The target was a bacterial phytase-like domain-containing protein, possibly represented here by a single domain. The site considered here spanned several strands and their neighbouring loops, with a mixture of aromatic, small and charged side chains.

Target sequence: MATPSQTPDKSNRAVIAFADGRRMRGYIFDFSAIKDSFRLSPEEDPLQKKGAEVKMKDLKAVFFVRDFNGNRGYQESQAVEGQRHGRRLEVTFRDGEKLVGTSEAYNPQKLGFFLFPADGKSNNSRIFIVNKSVQKVKFL

Starting design, a 67-residue minibinder with three helices: QSAEDERDARRLLRLFLRNPGDPHVQDLYEAFLAERGYGKRRPKLRSRRFQRDFRRFLRREVRAQRQ

The two are predicted to dock like this:
Amino acid sequence: MATPSQTPDKSNRAVIAFADGRRMRGYIFDFSAIKDSFRLSPEEDPLQKKGAEVKMKDLKAVFFVRDFNGNRGYQESQAVEGQRHGRRLEVTFRDGEKLVGTSEAYNPQKLGFFLFPADGKSNNSRIFIVNKSVQKVKFL
Amino acid sequence: QSAEDERDARRLLRLFLRNPGDPHVQDLYEAFLAERGYGKRRPKLRSRRFQRDFRRFLRREVRAQRQ
């Protein structure tokens, strides 16, 4: 039986990148690729009863992270290590940032899609990319 | 191309059935549930009807990605 999680764990940690350049961090327990918003609980109070509402349309991406402070000194490989599922993509955001990974659900007609980093040791376990903020997707 | 879509749909279904929580297919499953109006209900994953319906949904999604 799947129970909705109200307990902080690493799979709910996220760094929110807004299209306007702002960033926020915290915990998301109700994220869904098909909803127009979610609640973000702050890093210091993960179980805050009502987190701030974040609108999907305002976002560049949501980075689900293993550690809020990243993997200091670790240099990510862009080569696909081991068997990764889905098509290999290079995403270029309108701000020039590039990400490489795989996706089973890429669809430019939807709000966004998940990209899974090519490097399995990446601090980003998965990245939700908002199509409005994407300049170009290159299939590799 | 039609055969390729079917192969991809079957591969995604198998990935899901092996691990229903797999993040690579989770948003596809959630989209399927929303389209079918499940709300908080969940289909029986062993059901042939569910597997057929979800496979057809996956085939449609795979085809859409190629357009």

All structures and judgements of binding came from computation, not measurement. Each step was compared with the incumbent, the best design up to that point, and every swap was made in the binder. The starting design could not be placed reliably on the target.

## Step 1: Arg11, Pro23 and Glu61

Arg11 to Thr in the first helix, Pro23 to Phe in the following loop and Glu61 to Tyr in the third helix together came out behind in the prediction. Neither design had a dependable pose, so no contact explained the loss.

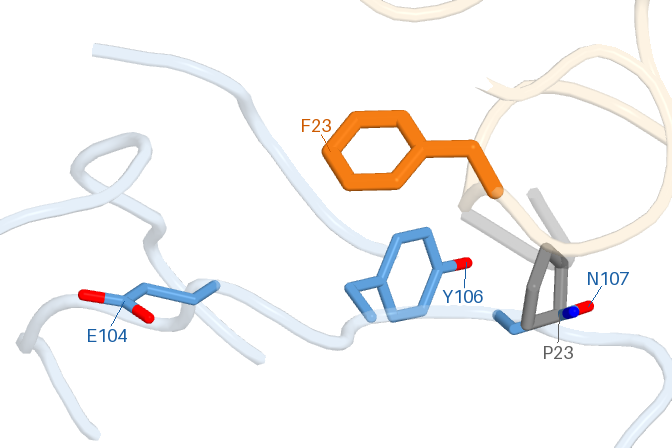
Pro23 to Phe near target Glu104, Tyr106 and Asn107, with the old binder laid onto the new pose (old side chain gray, new orange, target residues blue). Here and below, any dashes link polar atoms that lie close in one sampled model; the discussion ignores those that don't recur across predictions.

## Step 2: Asp27

Asp27 to His, in the second helix, was expected to hurt. Trading a carboxylate for an imidazole ring left the binder's placement unresolved.

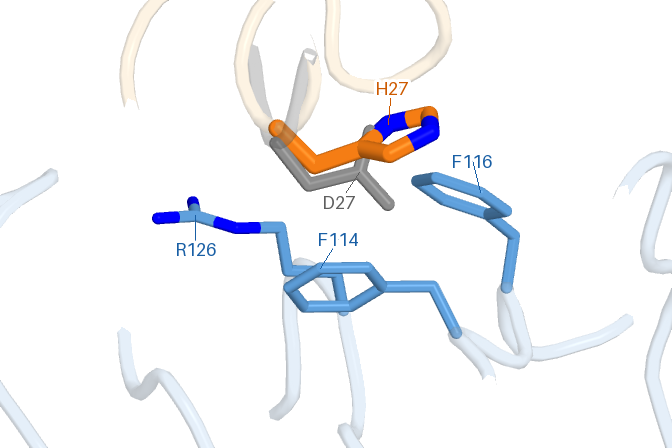
Asp27 to His, overlaid in the new pose near target Phe114, Phe116 and Arg126.

## Step 3: Glu30

With Glu30 to Leu, also in the second helix, computed binding went down. Leucine generally suits a helix, but its hydrophobic side chain brought no definite interface.

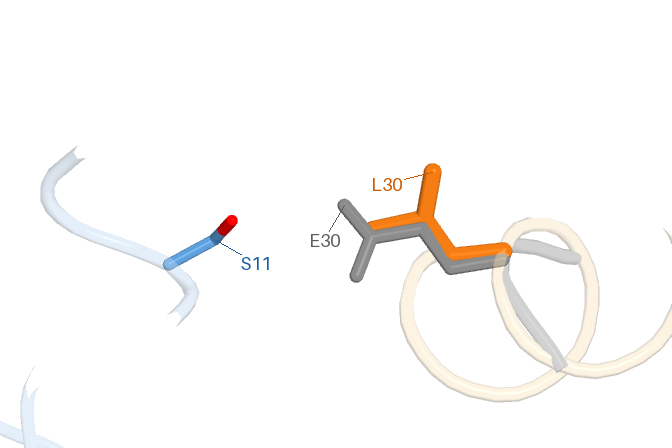
Glu30 to Leu, overlaid in the new pose near target Ser11.

## Step 4: Arg11, Leu12 and Glu61

Arg11 to Ala, Leu12 to Val and Glu61 to Asn fell behind in the prediction. Valine and asparagine are poorer helix formers than the residues they replaced, a possible cost, but there were no trustworthy contacts to interpret.

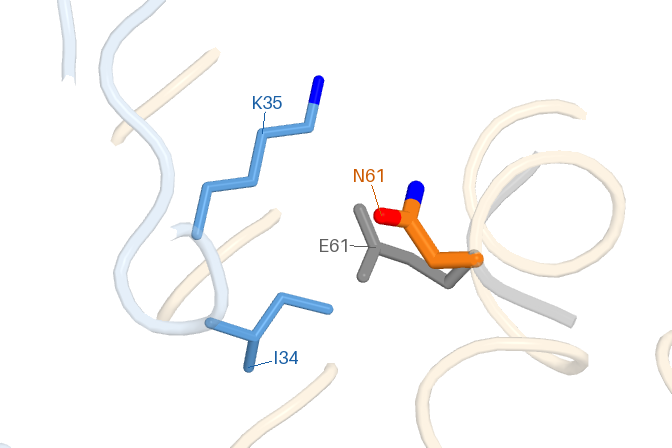
Glu61 to Asn, overlaid in the new pose near target Ile34 and Lys35.

## Step 5: Glu61

Glu61 to Trp lowered computed binding. A large aromatic surface on the third helix was not enough to settle the pose.

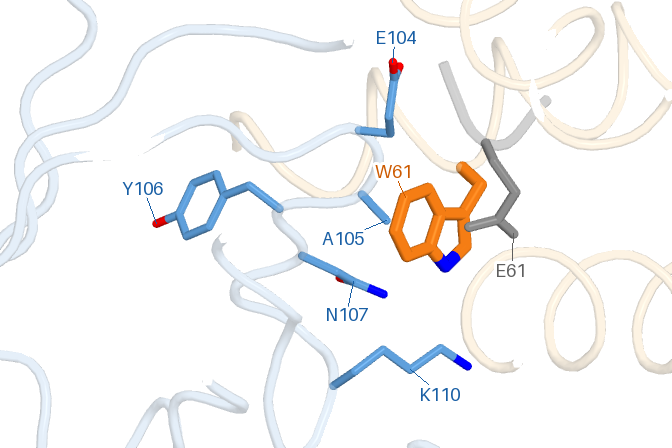
Glu61 to Trp, with target Glu104, Tyr106 and Lys110.

## Step 6: Glu30

Glu30 to Asp was expected to hurt. The swap kept the charge on a shorter side chain, and the binder's position remained uncertain.

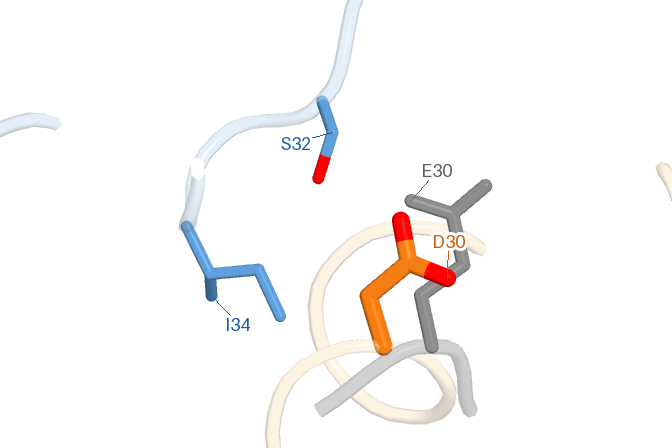
Glu30 to Asp, with target Ser32 and Ile34.

## Step 7: Pro23

Pro23 to Trp came out behind in the prediction. Both aromatic replacements tried here removed proline's restraint on the loop, although without a reliable pose the cause stayed unknown.

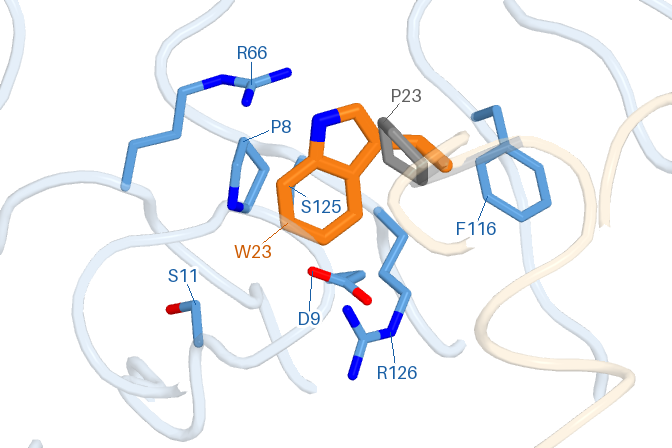
Pro23 to Trp, overlaid in the new pose near target Pro8, Phe116 and Arg126.

## Step 8: Glu30, Glu61 and Gln65

After Glu30 to Arg, Glu61 to Tyr and Gln65 to Arg, computed binding dropped. The second and third helices became more positive, yet no clear interface emerged.

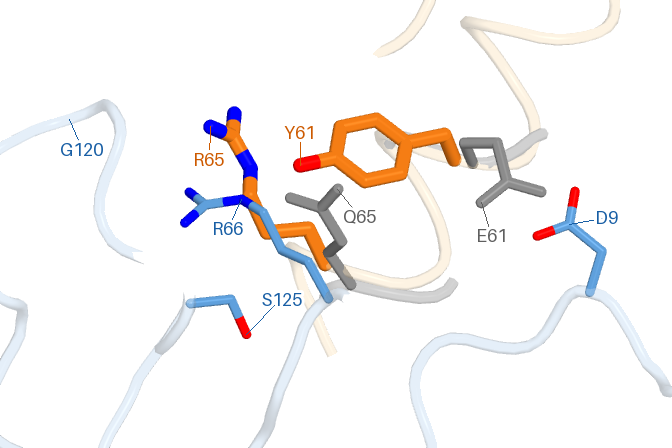
Gln65 to Arg and Glu61 to Tyr, overlaid in the new pose near target Asp9, Arg66 and Ser125.

## Step 9: Ala64

Ala64 to Ser, late in the third helix, left computed binding about level. The added hydroxyl did not resolve the pose, and the starting design remained the incumbent.

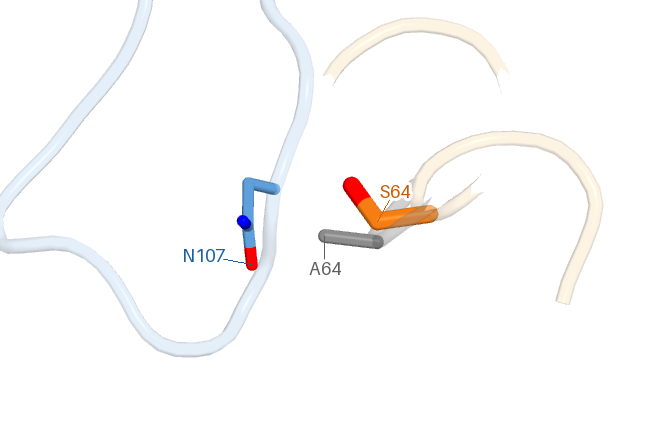
Ala64 to Ser, with target Asn107.

## Step 10: Asp27

Asp27 to Gln came out far ahead in the prediction and was carried forward. The binder now had a defined pose, in which Gln27 rested against target Ala33, Ala105 and Phe114 and formed hydrogen bonds to the backbone of Gly112 and Phe114.

Burying aspartate among nonpolar groups means stripping water from a charge. Glutamine is neutral, reaches one methylene farther, and can both donate and accept hydrogen bonds. Reach and geometry probably mattered alongside charge, since the largely neutral histidine had been expected to hurt here.

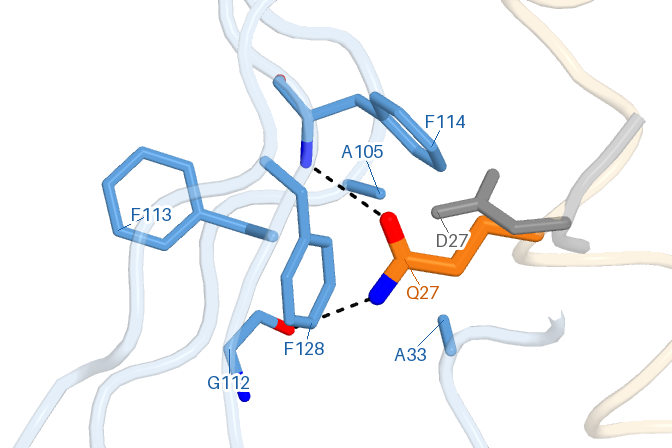
Asp27 to Gln, with target Ala33, Ala105, Gly112 and Phe114.

## Step 11: Arg42

Arg42 to Lys made little difference to the prediction and was not kept. Neither side chain, in the loop between the second and third helices, touched the target consistently, and the charge was conserved.

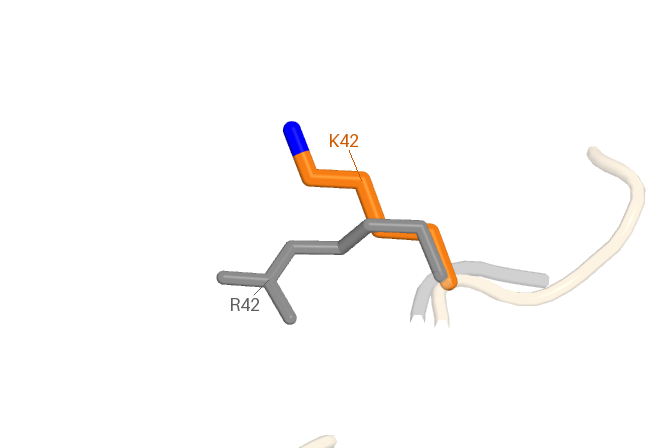
Arg42 to Lys, with no target residue near enough to draw.

## Step 12: Arg18, His24 and Gln27

Arg18 to Ala, His24 to Arg and Gln27 to Asp were together expected to hurt. Position 18, in the first helix, had no lasting contact either way. In the loop, His24 had lain against target His85 and Phe116, whereas arginine met only Phe116. Asp27 still touched Phe114 but lost both alanines and the backbone hydrogen bonds.

Elsewhere, binder Gln65 gained packing against target Arg87 and moved its hydrogen bond from the backbone of Glu104 to that of Ser103. Given step 10, the reversal at position 27 probably contributed to the loss.

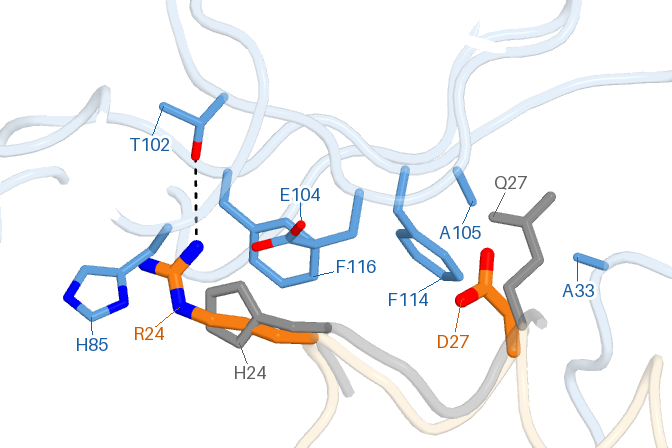
Gln27 to Asp and His24 to Arg, with target Ala33, His85, Phe114 and Phe116.

## Step 13: Arg11, Pro23 and Glu30

Arg11 to Phe, Pro23 to Val and Glu30 to Asp sent computed binding sharply down, and the pose became unreliable. In the incumbent, Arg11 had formed a salt bridge with target Glu104, Pro23 had leaned on Phe116, and Glu30 had hydrogen-bonded to Ser32. Phenylalanine could not supply the ion pair, and aspartate may have been too short, but the effects could not be separated.

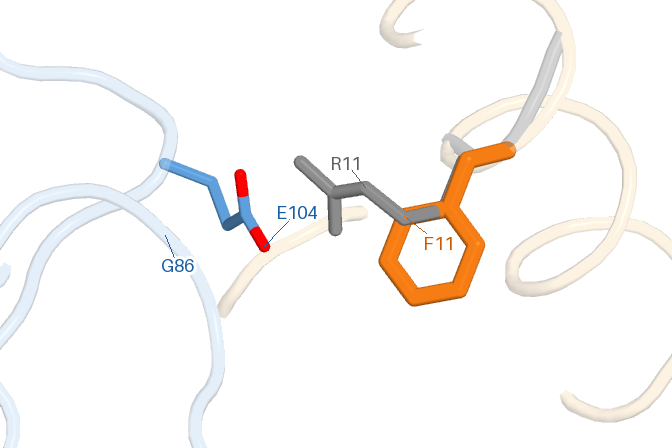
Arg11 to Phe near target Gly86 and Glu104, with the variant laid onto the earlier pose.

## Step 14: Leu12, His24 and Arg66

Leu12 to Arg, His24 to Trp and Arg66 to Trp finished far behind in the prediction. Previously, Leu12 had lain against target Glu104 and His24 against His85 and Phe116, while Arg66, at the end of the third helix, had only grazed Arg87. The variant could not be placed with confidence. Tryptophan may have crowded position 24, though no swap was tested alone.

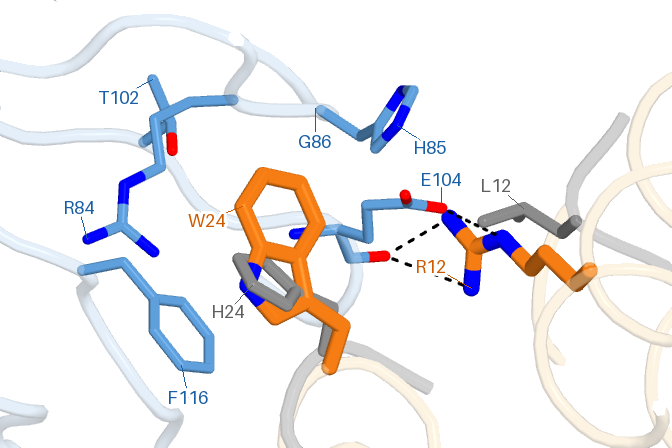
His24 to Trp and Leu12 to Arg, with target His85, Glu104 and Phe116.

## Step 15: His24, Gln27 and Gln65

His24 to Ser, Gln27 to Val and Gln65 to Phe were expected to hurt greatly, and left no dependable pose. Serine offered less packing surface than histidine, and valine's side chain could not reproduce the hydrogen bonds of Gln27. Gln65 had touched target Ala105 and Tyr106, with backbone-mediated hydrogen bonds to Arg87 and Glu104. Disturbing any of these could have mattered.

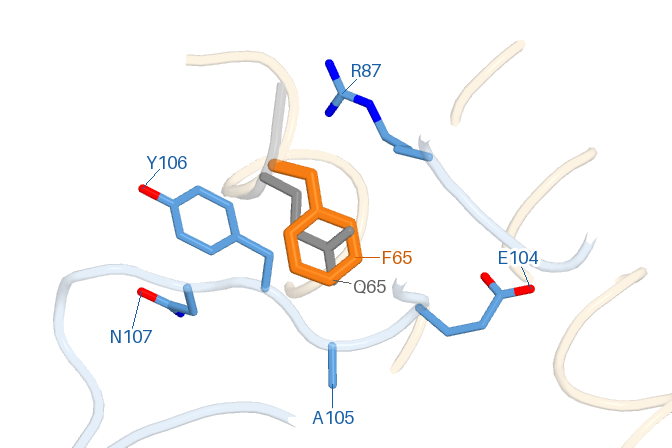
Gln65 to Phe near target Arg87, Glu104 and Tyr106, with the variant laid onto the earlier pose.

## Step 16: Ala31, Asp53 and Gln65

With Ala31 to Glu, Asp53 to Glu and Gln65 to Met, computed binding went up greatly, and all three swaps entered the incumbent. In the second helix, Ala31 had merely brushed target Ile34, whereas glutamate lay against Lys110 and formed a salt bridge with it. Met65 gave up glutamine's hydrogen bonds and its contacts with Ala105 and Tyr106, settling against target Arg87, Glu104 and Phe139. Position 53, in the third helix, had no persistent target partner before or after.

The ion pair and methionine's flexible, nonpolar fit were both plausible contributors, but neither was isolated.

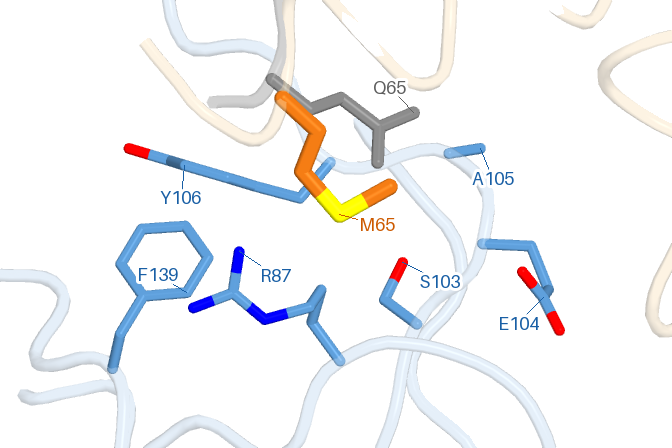
Gln65 to Met, with target Arg87, Glu104, Tyr106 and Phe139.

## Step 17: Pro23, Glu31 and Lys40

Pro23 to Leu, Glu31 to Tyr and Lys40 to Val came out far behind in the prediction. Leu23 kept target Phe116 and added Arg126. Tyr31 touched Ile34 and Lys110 and hydrogen-bonded to the Gly112 backbone, but the salt bridge was gone. Loop position 40 made no regular contact in either form.

Unchanged binder residues also suffered: Glu61 lost its own salt bridge to Lys110, and Leu28 and Met65 lost their packing against Glu104. The new contacts apparently did not compensate.

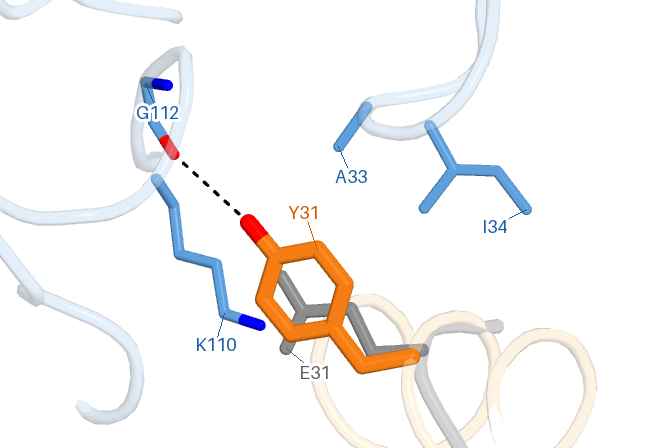
Glu31 to Tyr, with target Ile34, Lys110 and Gly112.

## What the target asked of a binder

The best design was that of step 16, far ahead of the start in the prediction and with a confidently modelled interface. It carried Asp27 to Gln, Ala31 to Glu, Asp53 to Glu and Gln65 to Met.

Final sequence: QSAEDERDARRLLRLFLRNPGDPHVQQLYEEFLAERGYGKRRPKLRSRRFQREFRRFLRREVRAMRQ

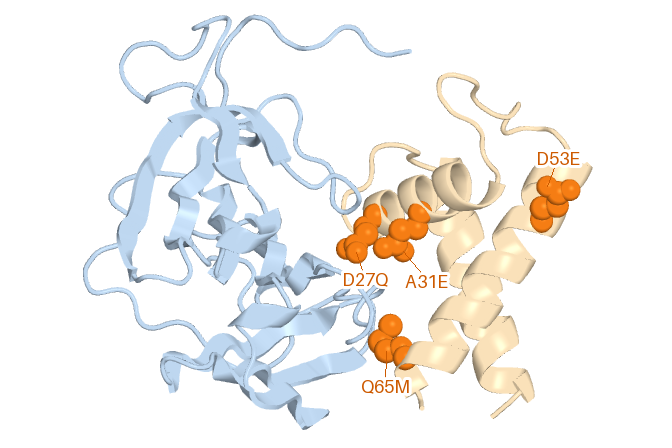
The final complex, with the target pale blue, the binder pale orange and side chains that differ from the start as orange spheres.

The predictions most clearly favored glutamine at binder position 27, a neutral amide able to reach the target backbone at Gly112 and Phe114 amid nonpolar neighbours. On the less direct evidence of grouped swaps, they favored glutamates at 31 and 61 facing target Lys110, and a flexible hydrophobic residue at 65 beside Phe139. The preferred interface also retained binder Arg11, Leu12 and Leu28 around target Glu104, Pro23 and His24 against target Phe116, and Glu30 bonded to target Ser32.

The predictions disfavored aspartate or histidine at 27, aromatic residues at 23 or 61, every replacement tried at 30, and combinations that gave up the salt bridges, even when they added packing in return.